# Nanobody substitutions against archaeal A-type ATP synthase subunit F

The starting design was a 118-residue nanobody that sat against a largely helical face of its target, subunit F of an archaeal A-type ATP synthase.

Target sequence: MELAVIGKSEFVTGFRLAGISKVYETPDIPATESAVRSVLEDKSVGILVMHNDDIGNLPEVLRKNLNESVQPTVVALGGSGSGSTSLREKIKQAVGVDLWK

Starting nanobody: EVKLVESGGGLVQPGGSLRLSCAASGFIFSISHMGWYRQTPGKQRDLVADILRSGRTLYGDSVKGRFTISRDNTKNTVYLQMNSLKPEDTAVYYCAAYTKDPTVKRYWGQGTQVTVSS

Folding the sequences together gives this model.
Amino acid sequence: MELAVIGKSEFVTGFRLAGISKVYETPDIPATESAVRSVLEDKSVGILVMHNDDIGNLPEVLRKNLNESVQPTVVALGGSGSGSTSLREKIKQAVGVDLWK
Amino acid sequence: EVKLVESGGGLVQPGGSLRLSCAASGFIFSISHMGWYRQTPGKQRDLVADILRSGRTLYGDSVKGRFTISRDNTKNTVYLQMNSLKPEDTAVYYCAAYTKDPTVKRYWGQGTQVTVSS
Repeated sequence: MELAVIGKSEFVTGFRLAGISKVYETPDIPATESAVRSVLEDKSVGILVMHNDDIGNLPEVLRKNLNESVQPTVVALGGSGSGSTSLREKIKQAVGVDLWK
Repeated sequence: EVKLVESGGGLVQPGGSLRLSCAASGFIFSISHMGWYRQTPGKQRDLVADILRSGRTLYGDSVKGRFTISRDNTKNTVYLQMNSLKPEDTAVYYCAAYTKDPTVKRYWGQGTQVTVSS
């Protein structure tokens, strides 16, 4: 099971530096849609991290699928100012372990 | 040259059925995600259904249970079976193809008109 991240450069850079291998840097809505379709197809991805704004800009078909998805479990972040504790806690709840330990 | 050609549209009474087809060429169909969109005058194109390269299907709430998207990789064709049609389904239906490339070209067909009226 792996973690994937979809987002704009400023959103994904920290995840890339932390060693996350499945980083989809998406500059616009069509690229975000394409990345979402790719991640939904990737059975190795257990957790998908996205910014709330990017999820909100998706077509309803995709957005609803992400909201209901079990694999991957979608972790949505409210903005660049979201605390690392919030992200860490959400992932811990989804996976059952703390990946940052 | 990417080419998507829709067919199967027409006039149908409420409660009726239509089967749309989209013949594809000019790209590797088996590794592409395919979808159907629809557009009414004055509105943006709305995604109706997706079928991913694995065969996984996604539907809009307004069509779930009535529409079925399918694909035949040997014929490079995607289908939309539309049952229990309602006047609200009246639109131009477009086939779309997506590649996995992040610099994505989304390819569109010319569209086929579906009209549901008594």

All structures and binding outcomes described here were predicted computationally, and none was measured. Residues are numbered sequentially along each chain, not by an antibody scheme.

The binder's CDR2 supplied much of the interface. Its Asp50 formed a salt bridge with target Arg37, Leu52 lay against target Arg37 and Glu41, and Ser54 hydrogen-bonded to that glutamate. Further along the loop, Arg56 bonded to the backbone of target Leu40, and Leu58 rested on target Asn65.

Binder His33 in CDR1 and Tyr98 in CDR3 also met target Arg37, while binder Arg106 paired with target Glu33. From the framework, Leu47 covered target Pro59 and Val61, and Asp61 paired with target Lys64.

## V104P

The first mutant put proline in place of binder Val104, a CDR3 residue that only grazed target Ser34. Against the target, V104P made for a better predicted binder and became the parent sequence.

The proline settled against Ser34, and binder His33 and Tyr37 gained hydrogen bonds to target Ser38 and Arg37, respectively. Restricting the backbone, or simply removing valine's branched side chain, may have helped the loop seat.

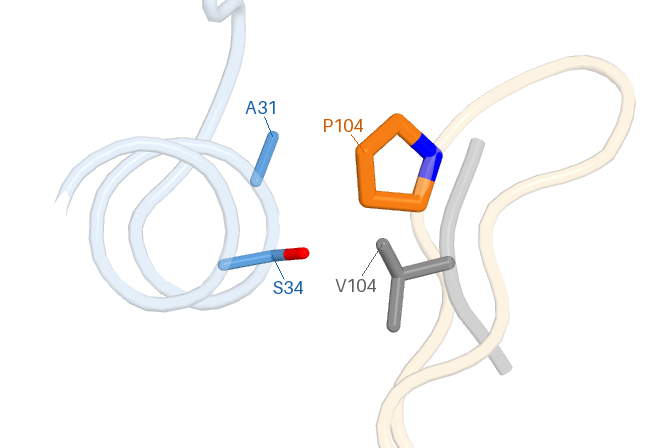
V104P beside target Ala31 and Ser34, with the old side chain in gray, the new one in orange and target residues in blue. These views use one predicted model apiece and draw its polar contacts as dashes; the text goes by what most predictions agree on, which may be fewer bonds.

## L58Y

Binder Leu58, in contact with target Asn65, was changed to tyrosine. In terms of predicted binding, this was a large step backward from the parent sequence.

The mutant could not be placed reliably on the target. The ring may have been too bulky for the site, though there were no trustworthy contacts to check.

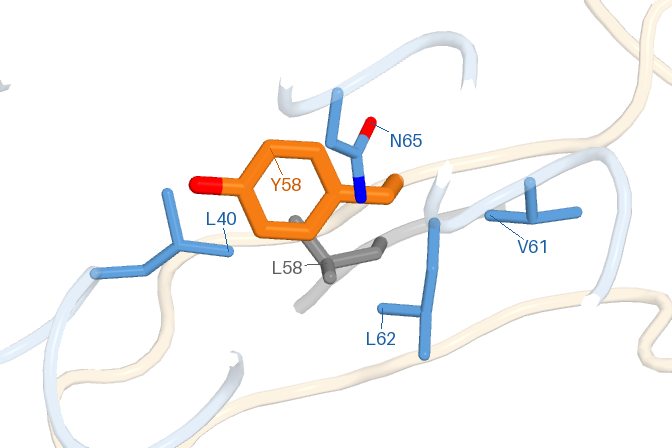
L58Y with target Leu40, Val61, Leu62 and Asn65.

## R53Y

Tyrosine replaced Arg53 of CDR2, which formed a salt bridge with target Glu41 in the parent sequence. The substitution was predicted to weaken binding.

The ring lay against Glu41, and binder Arg56 gained a hydrogen bond to target Asn65. Aromatic packing was probably a poor exchange for a polar partner to the carboxylate.

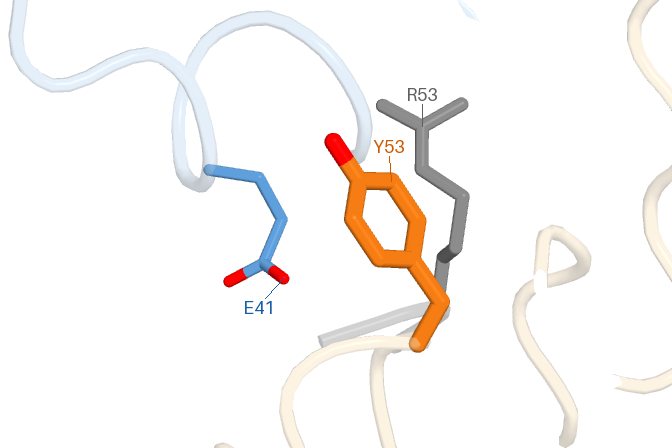
R53Y next to target Glu41.

## L58S

Binder Leu58, the neighbor of target Asn65, was next shortened to serine. This made for a much worse binder in the prediction.

No dependable binding arrangement emerged. With both a larger and a smaller residue faring badly, the position seemed to need leucine's size and nonpolar surface.

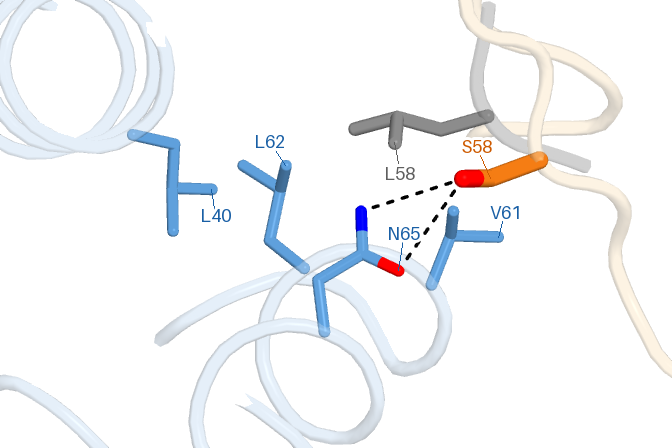
L58S among target Leu40, Val61, Leu62 and Asn65.

## D50N

Binder Asp50, salt-bridged to target Arg37, became asparagine. Computed binding fell far behind that of the parent sequence.

The nanobody's position on the target became uncertain. Asparagine keeps roughly the shape of aspartate without its charge, so the result suggested that the ion pair was an anchor.

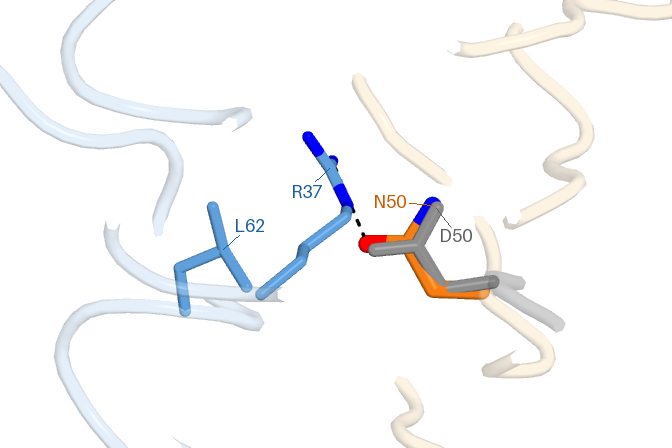
D50N with target Arg37 and Leu62.

## Y98L

Leucine replaced binder Tyr98, which hydrogen-bonded to target Glu33 and Arg37 and leaned on Ser34 and Arg37. Y98L strengthened predicted binding and joined V104P in the parent sequence.

Leu98 fitted against target Pro30, Glu33, Ser34 and Arg37. The tyrosine's hydrogen bonds disappeared, as did those from binder His33 and Tyr37, so broader packing along the helix apparently outweighed them. Exposed hydrogen bonds often contribute little, because water can satisfy the same groups.

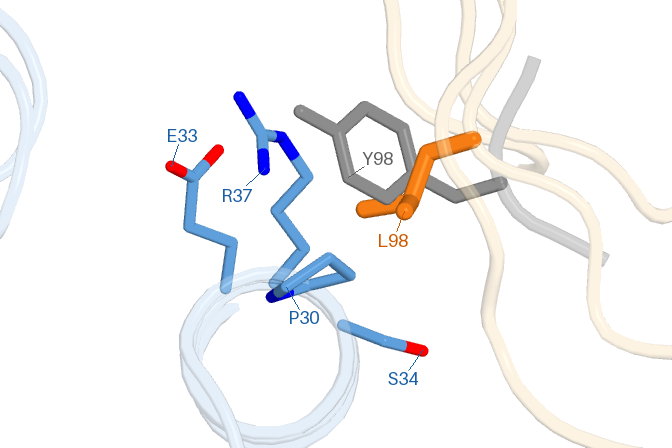
Y98L against target Pro30, Glu33, Ser34 and Arg37.

## L98F

The binder's new Leu98, spanning target Pro30, Glu33, Ser34 and Arg37, was exchanged for phenylalanine. The result was a far poorer predicted binder.

The ring reached only Ser34 and Arg37, and binder Pro104 came away from target Ser34. Hydrogen bonds from binder Tyr37 to target Glu33 and Arg37 did not compensate. Shape, beyond hydrophobicity alone, seemed to matter here.

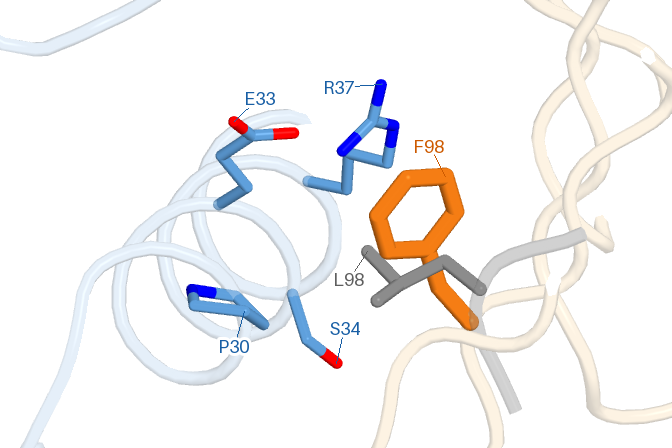
L98F with target Pro30, Glu33, Ser34 and Arg37.

## R106K

Lysine replaced binder Arg106, which paired with target Glu33 but also sat near the like charge of target Arg37. For predicted binding this was neither a gain nor a loss, and the parent sequence kept arginine.

Lysine preserved the salt bridge and avoided the approach to Arg37. Either cation appeared adequate, and the repulsion had probably cost little.

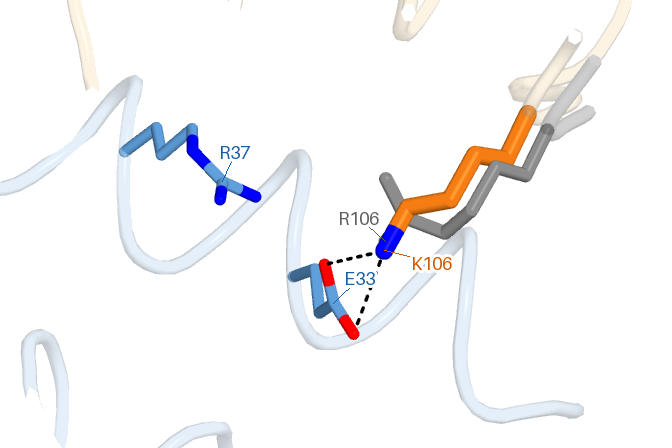
R106K near target Glu33 and Arg37.

## P104A

Binder Pro104, by now resting on target Ala31 and Ser34, was changed to alanine. This left modelled binding about unchanged, and proline stayed.

Alanine only brushed target Pro30, Ala31 and Ser34, while binder Arg56 bonded to target Asn65. Proline's packing and rigidity thus looked dispensable in this background, and its earlier gain may have owed more to removing valine.

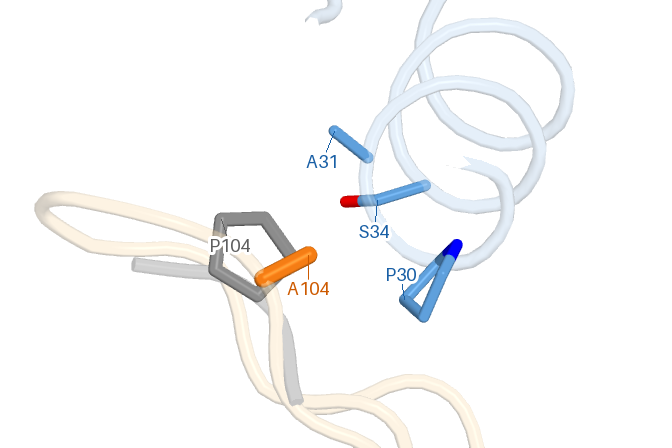
P104A beside target Pro30, Ala31 and Ser34.

## R53S

Binder Arg53, the salt-bridge partner of target Glu41, was cut back to serine. The predicted binder was about as good as the parent sequence, which was retained.

Serine hydrogen-bonded to Glu41, including through the backbone, and binder Arg56 bonded to target Asn65. Neutral polar contacts could apparently stand in for the ion pair.

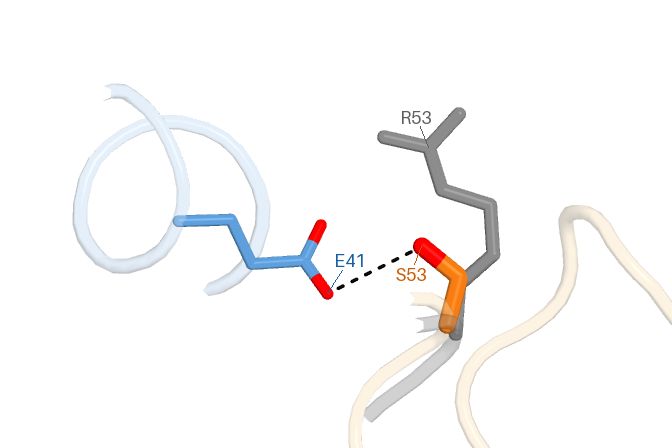
R53S next to target Glu41.

## L52Y

Tyrosine replaced binder Leu52, which lay across target Arg37 and Glu41. In predicted binding, this was a major setback.

The tyrosine touched the same residues, so the contacts did not explain the loss. A larger, stiffer side chain may simply have fitted less comfortably.

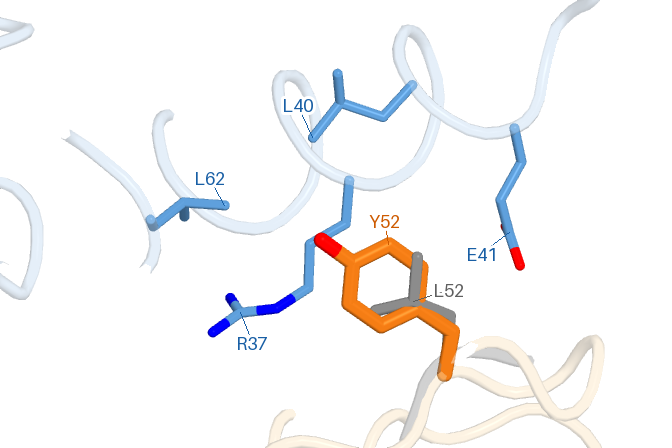
L52Y with target Arg37, Leu40, Glu41 and Leu62.

## L98Q

Binder Leu98, seated on target Pro30, Glu33, Ser34 and Arg37, became glutamine. The substitution sharply weakened computed binding.

Glutamine kept only Ser34. Contacts shifted elsewhere too, with binder Arg53 losing its salt bridge to target Glu41 even as binder Tyr37 and Arg56 gained hydrogen bonds. A polar amide probably could not reproduce leucine's nonpolar fit.

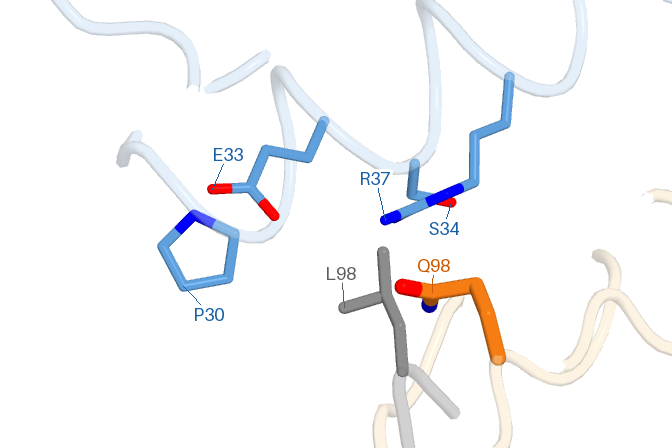
L98Q against target Pro30, Glu33, Ser34 and Arg37.

## R53K

Lysine took the place of binder Arg53, which paired with target Glu41. This made for an essentially unchanged predicted binder and was not carried forward.

Although still positive, Lys53 engaged Glu41 through packing and a backbone hydrogen bond, and binder Arg56 bonded to target Asn65. Again the salt bridge itself looked replaceable.

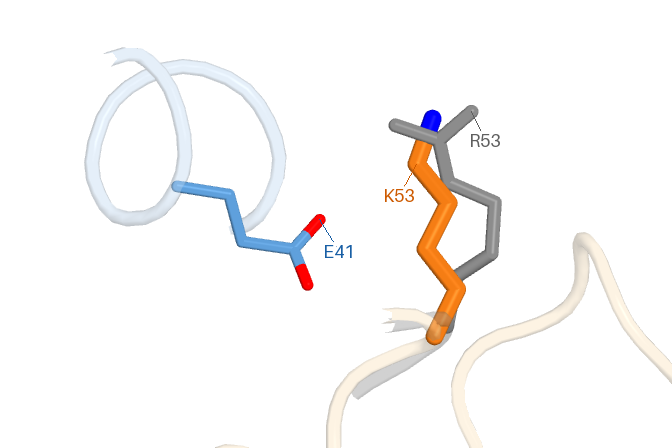
R53K beside target Glu41.

## L98D

Aspartate replaced binder Leu98 on the patch formed by target Pro30, Glu33, Ser34 and Arg37. In terms of expected binding, it was a step backward.

Asp98 formed a salt bridge with Arg37 but gave up leucine's packing, and binder Pro104 lost contact with target Ala31. The ion pair may explain why the penalty was milder than with glutamine or phenylalanine.

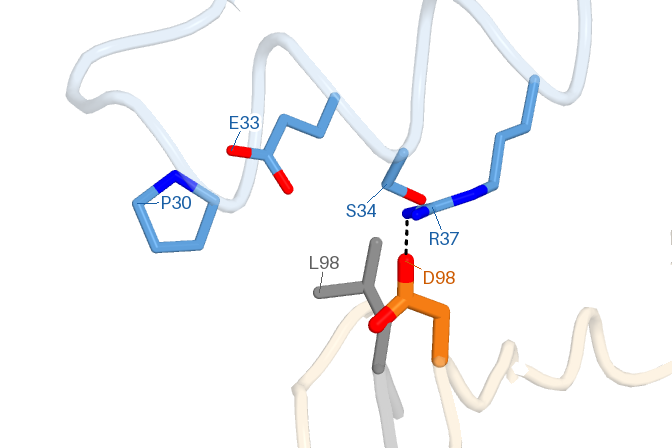
L98D with target Pro30, Glu33, Ser34 and Arg37.

## D50L

Binder Asp50, lying against target Arg37 and paired with its charge, was changed to leucine. D50L was predicted to weaken binding severely.

As with asparagine, no reliable complex was obtained. Neither a polar nor a nonpolar neutral residue had served, which strengthened the case for a negative charge.

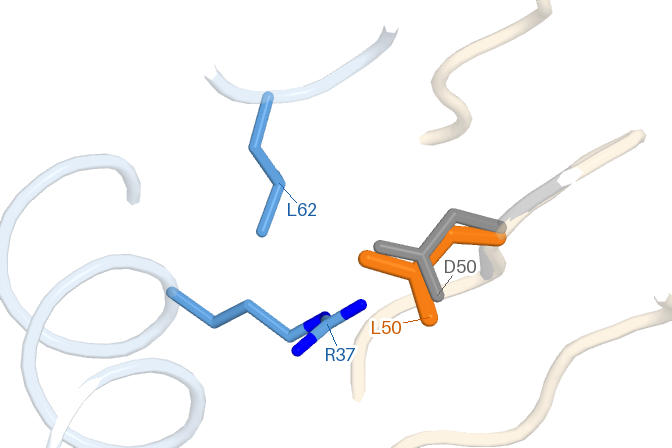
D50L laid onto the parent sequence's pose, with target Arg37 and Leu62.

## R53F

Phenylalanine replaced binder Arg53, the cation facing target Glu41. This gave a much worse modelled binder.

The ring rested on Glu41, while neighboring binder Ser54 lost its packing and backbone hydrogen bond to that residue. The disturbance, along with the lack of any polar group on the ring, may explain why it fared worse than tyrosine.

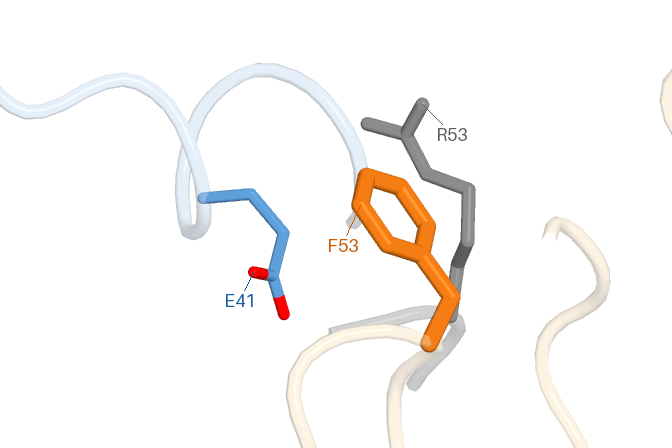
R53F next to target Glu41.

## R53N

Binder Arg53, salt-bridged to target Glu41, was then changed to asparagine. Predicted binding fell below that of the parent sequence.

Asn53 made only a backbone hydrogen bond to Glu41. Serine and lysine had each supplemented such a bond with further contact, so polarity alone seemed insufficient without suitable geometry.

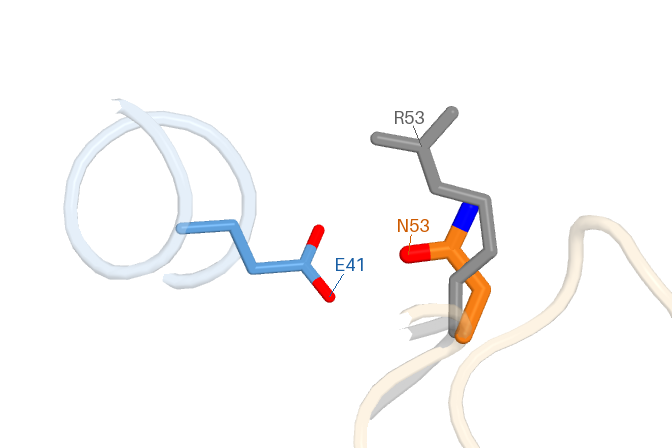
R53N beside target Glu41.

## H33F

Binder His33, which leaned on target Arg37, became phenylalanine. H33F strengthened predicted binding and was taken into the parent sequence.

Phe33 covered target Ser34 and Ser38 as well as Arg37, although binder Leu98 no longer touched Arg37. The larger, less polar ring probably made a more complete surface against the helix.

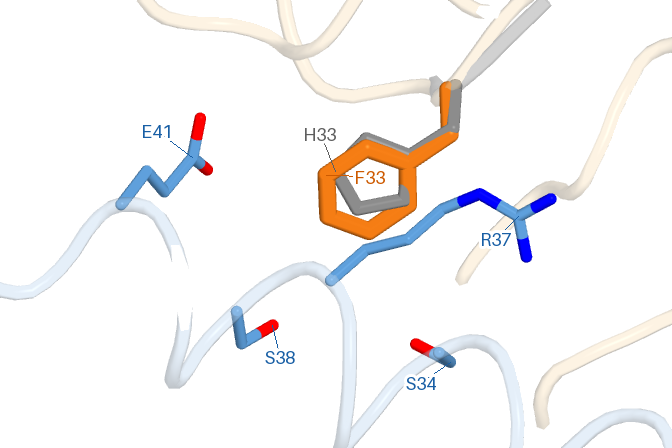
H33F with target Ser34, Arg37, Ser38 and Glu41.

## S54N

Asparagine replaced binder Ser54, which sat against target Glu41 and hydrogen-bonded to it. The predicted binder was about the same, so serine was kept.

Asn54 scarcely reached Glu41. The contacts did not explain this tolerance, though neighboring CDR2 residues may have held the glutamate well enough.

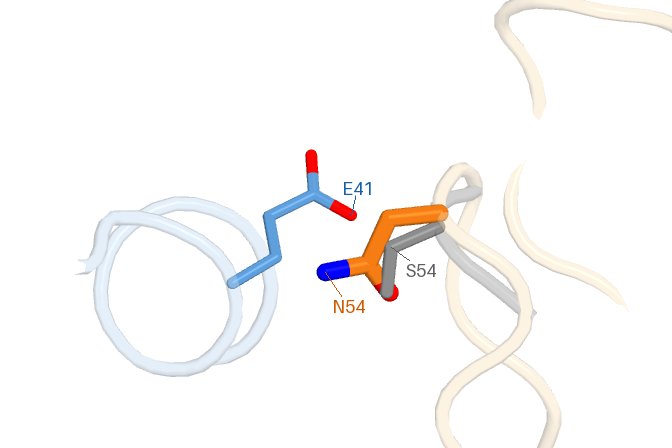
S54N near target Glu41.

## H33F + Y98L + V104P

The best design overall carried H33F + Y98L + V104P. It was predicted to bind far better than the starting nanobody, and its interface was modelled with confidence.

Final nanobody: EVKLVESGGGLVQPGGSLRLSCAASGFIFSISFMGWYRQTPGKQRDLVADILRSGRTLYGDSVKGRFTISRDNTKNTVYLQMNSLKPEDTAVYYCAALTKDPTPKRYWGQGTQVTVSS

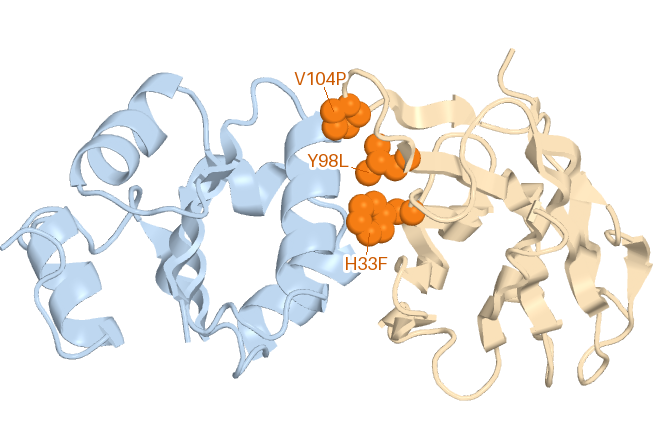
The whole final complex, with the target in pale blue, the binder in pale orange and the side chains of H33F + Y98L + V104P as orange spheres.

## What the target wanted from a binder

The predictions favored a negative charge facing target Arg37, supplied by binder Asp50, amid well-fitted nonpolar side chains. On the binder, that meant phenylalanine at 33, leucine at 52 and 58, and leucine at 98 to cover target Pro30, Glu33 and Ser34.

Other binder positions allowed more choice. Opposite target Glu41, arginine, lysine or serine served at 53, and serine or asparagine at 54. Either arginine or lysine at 106 paired with target Glu33. At 104, proline improved on valine, and alanine later matched proline.

The predictions argued against neutralizing Asp50, placing aromatic rings at 52, 53, 58 or 98, trading leucine at 58 or 98 for a polar residue, and using asparagine at 53. With the Asp50 salt bridge in place, they generally favored side chains shaped to the target's helix over additional hydrogen bonds.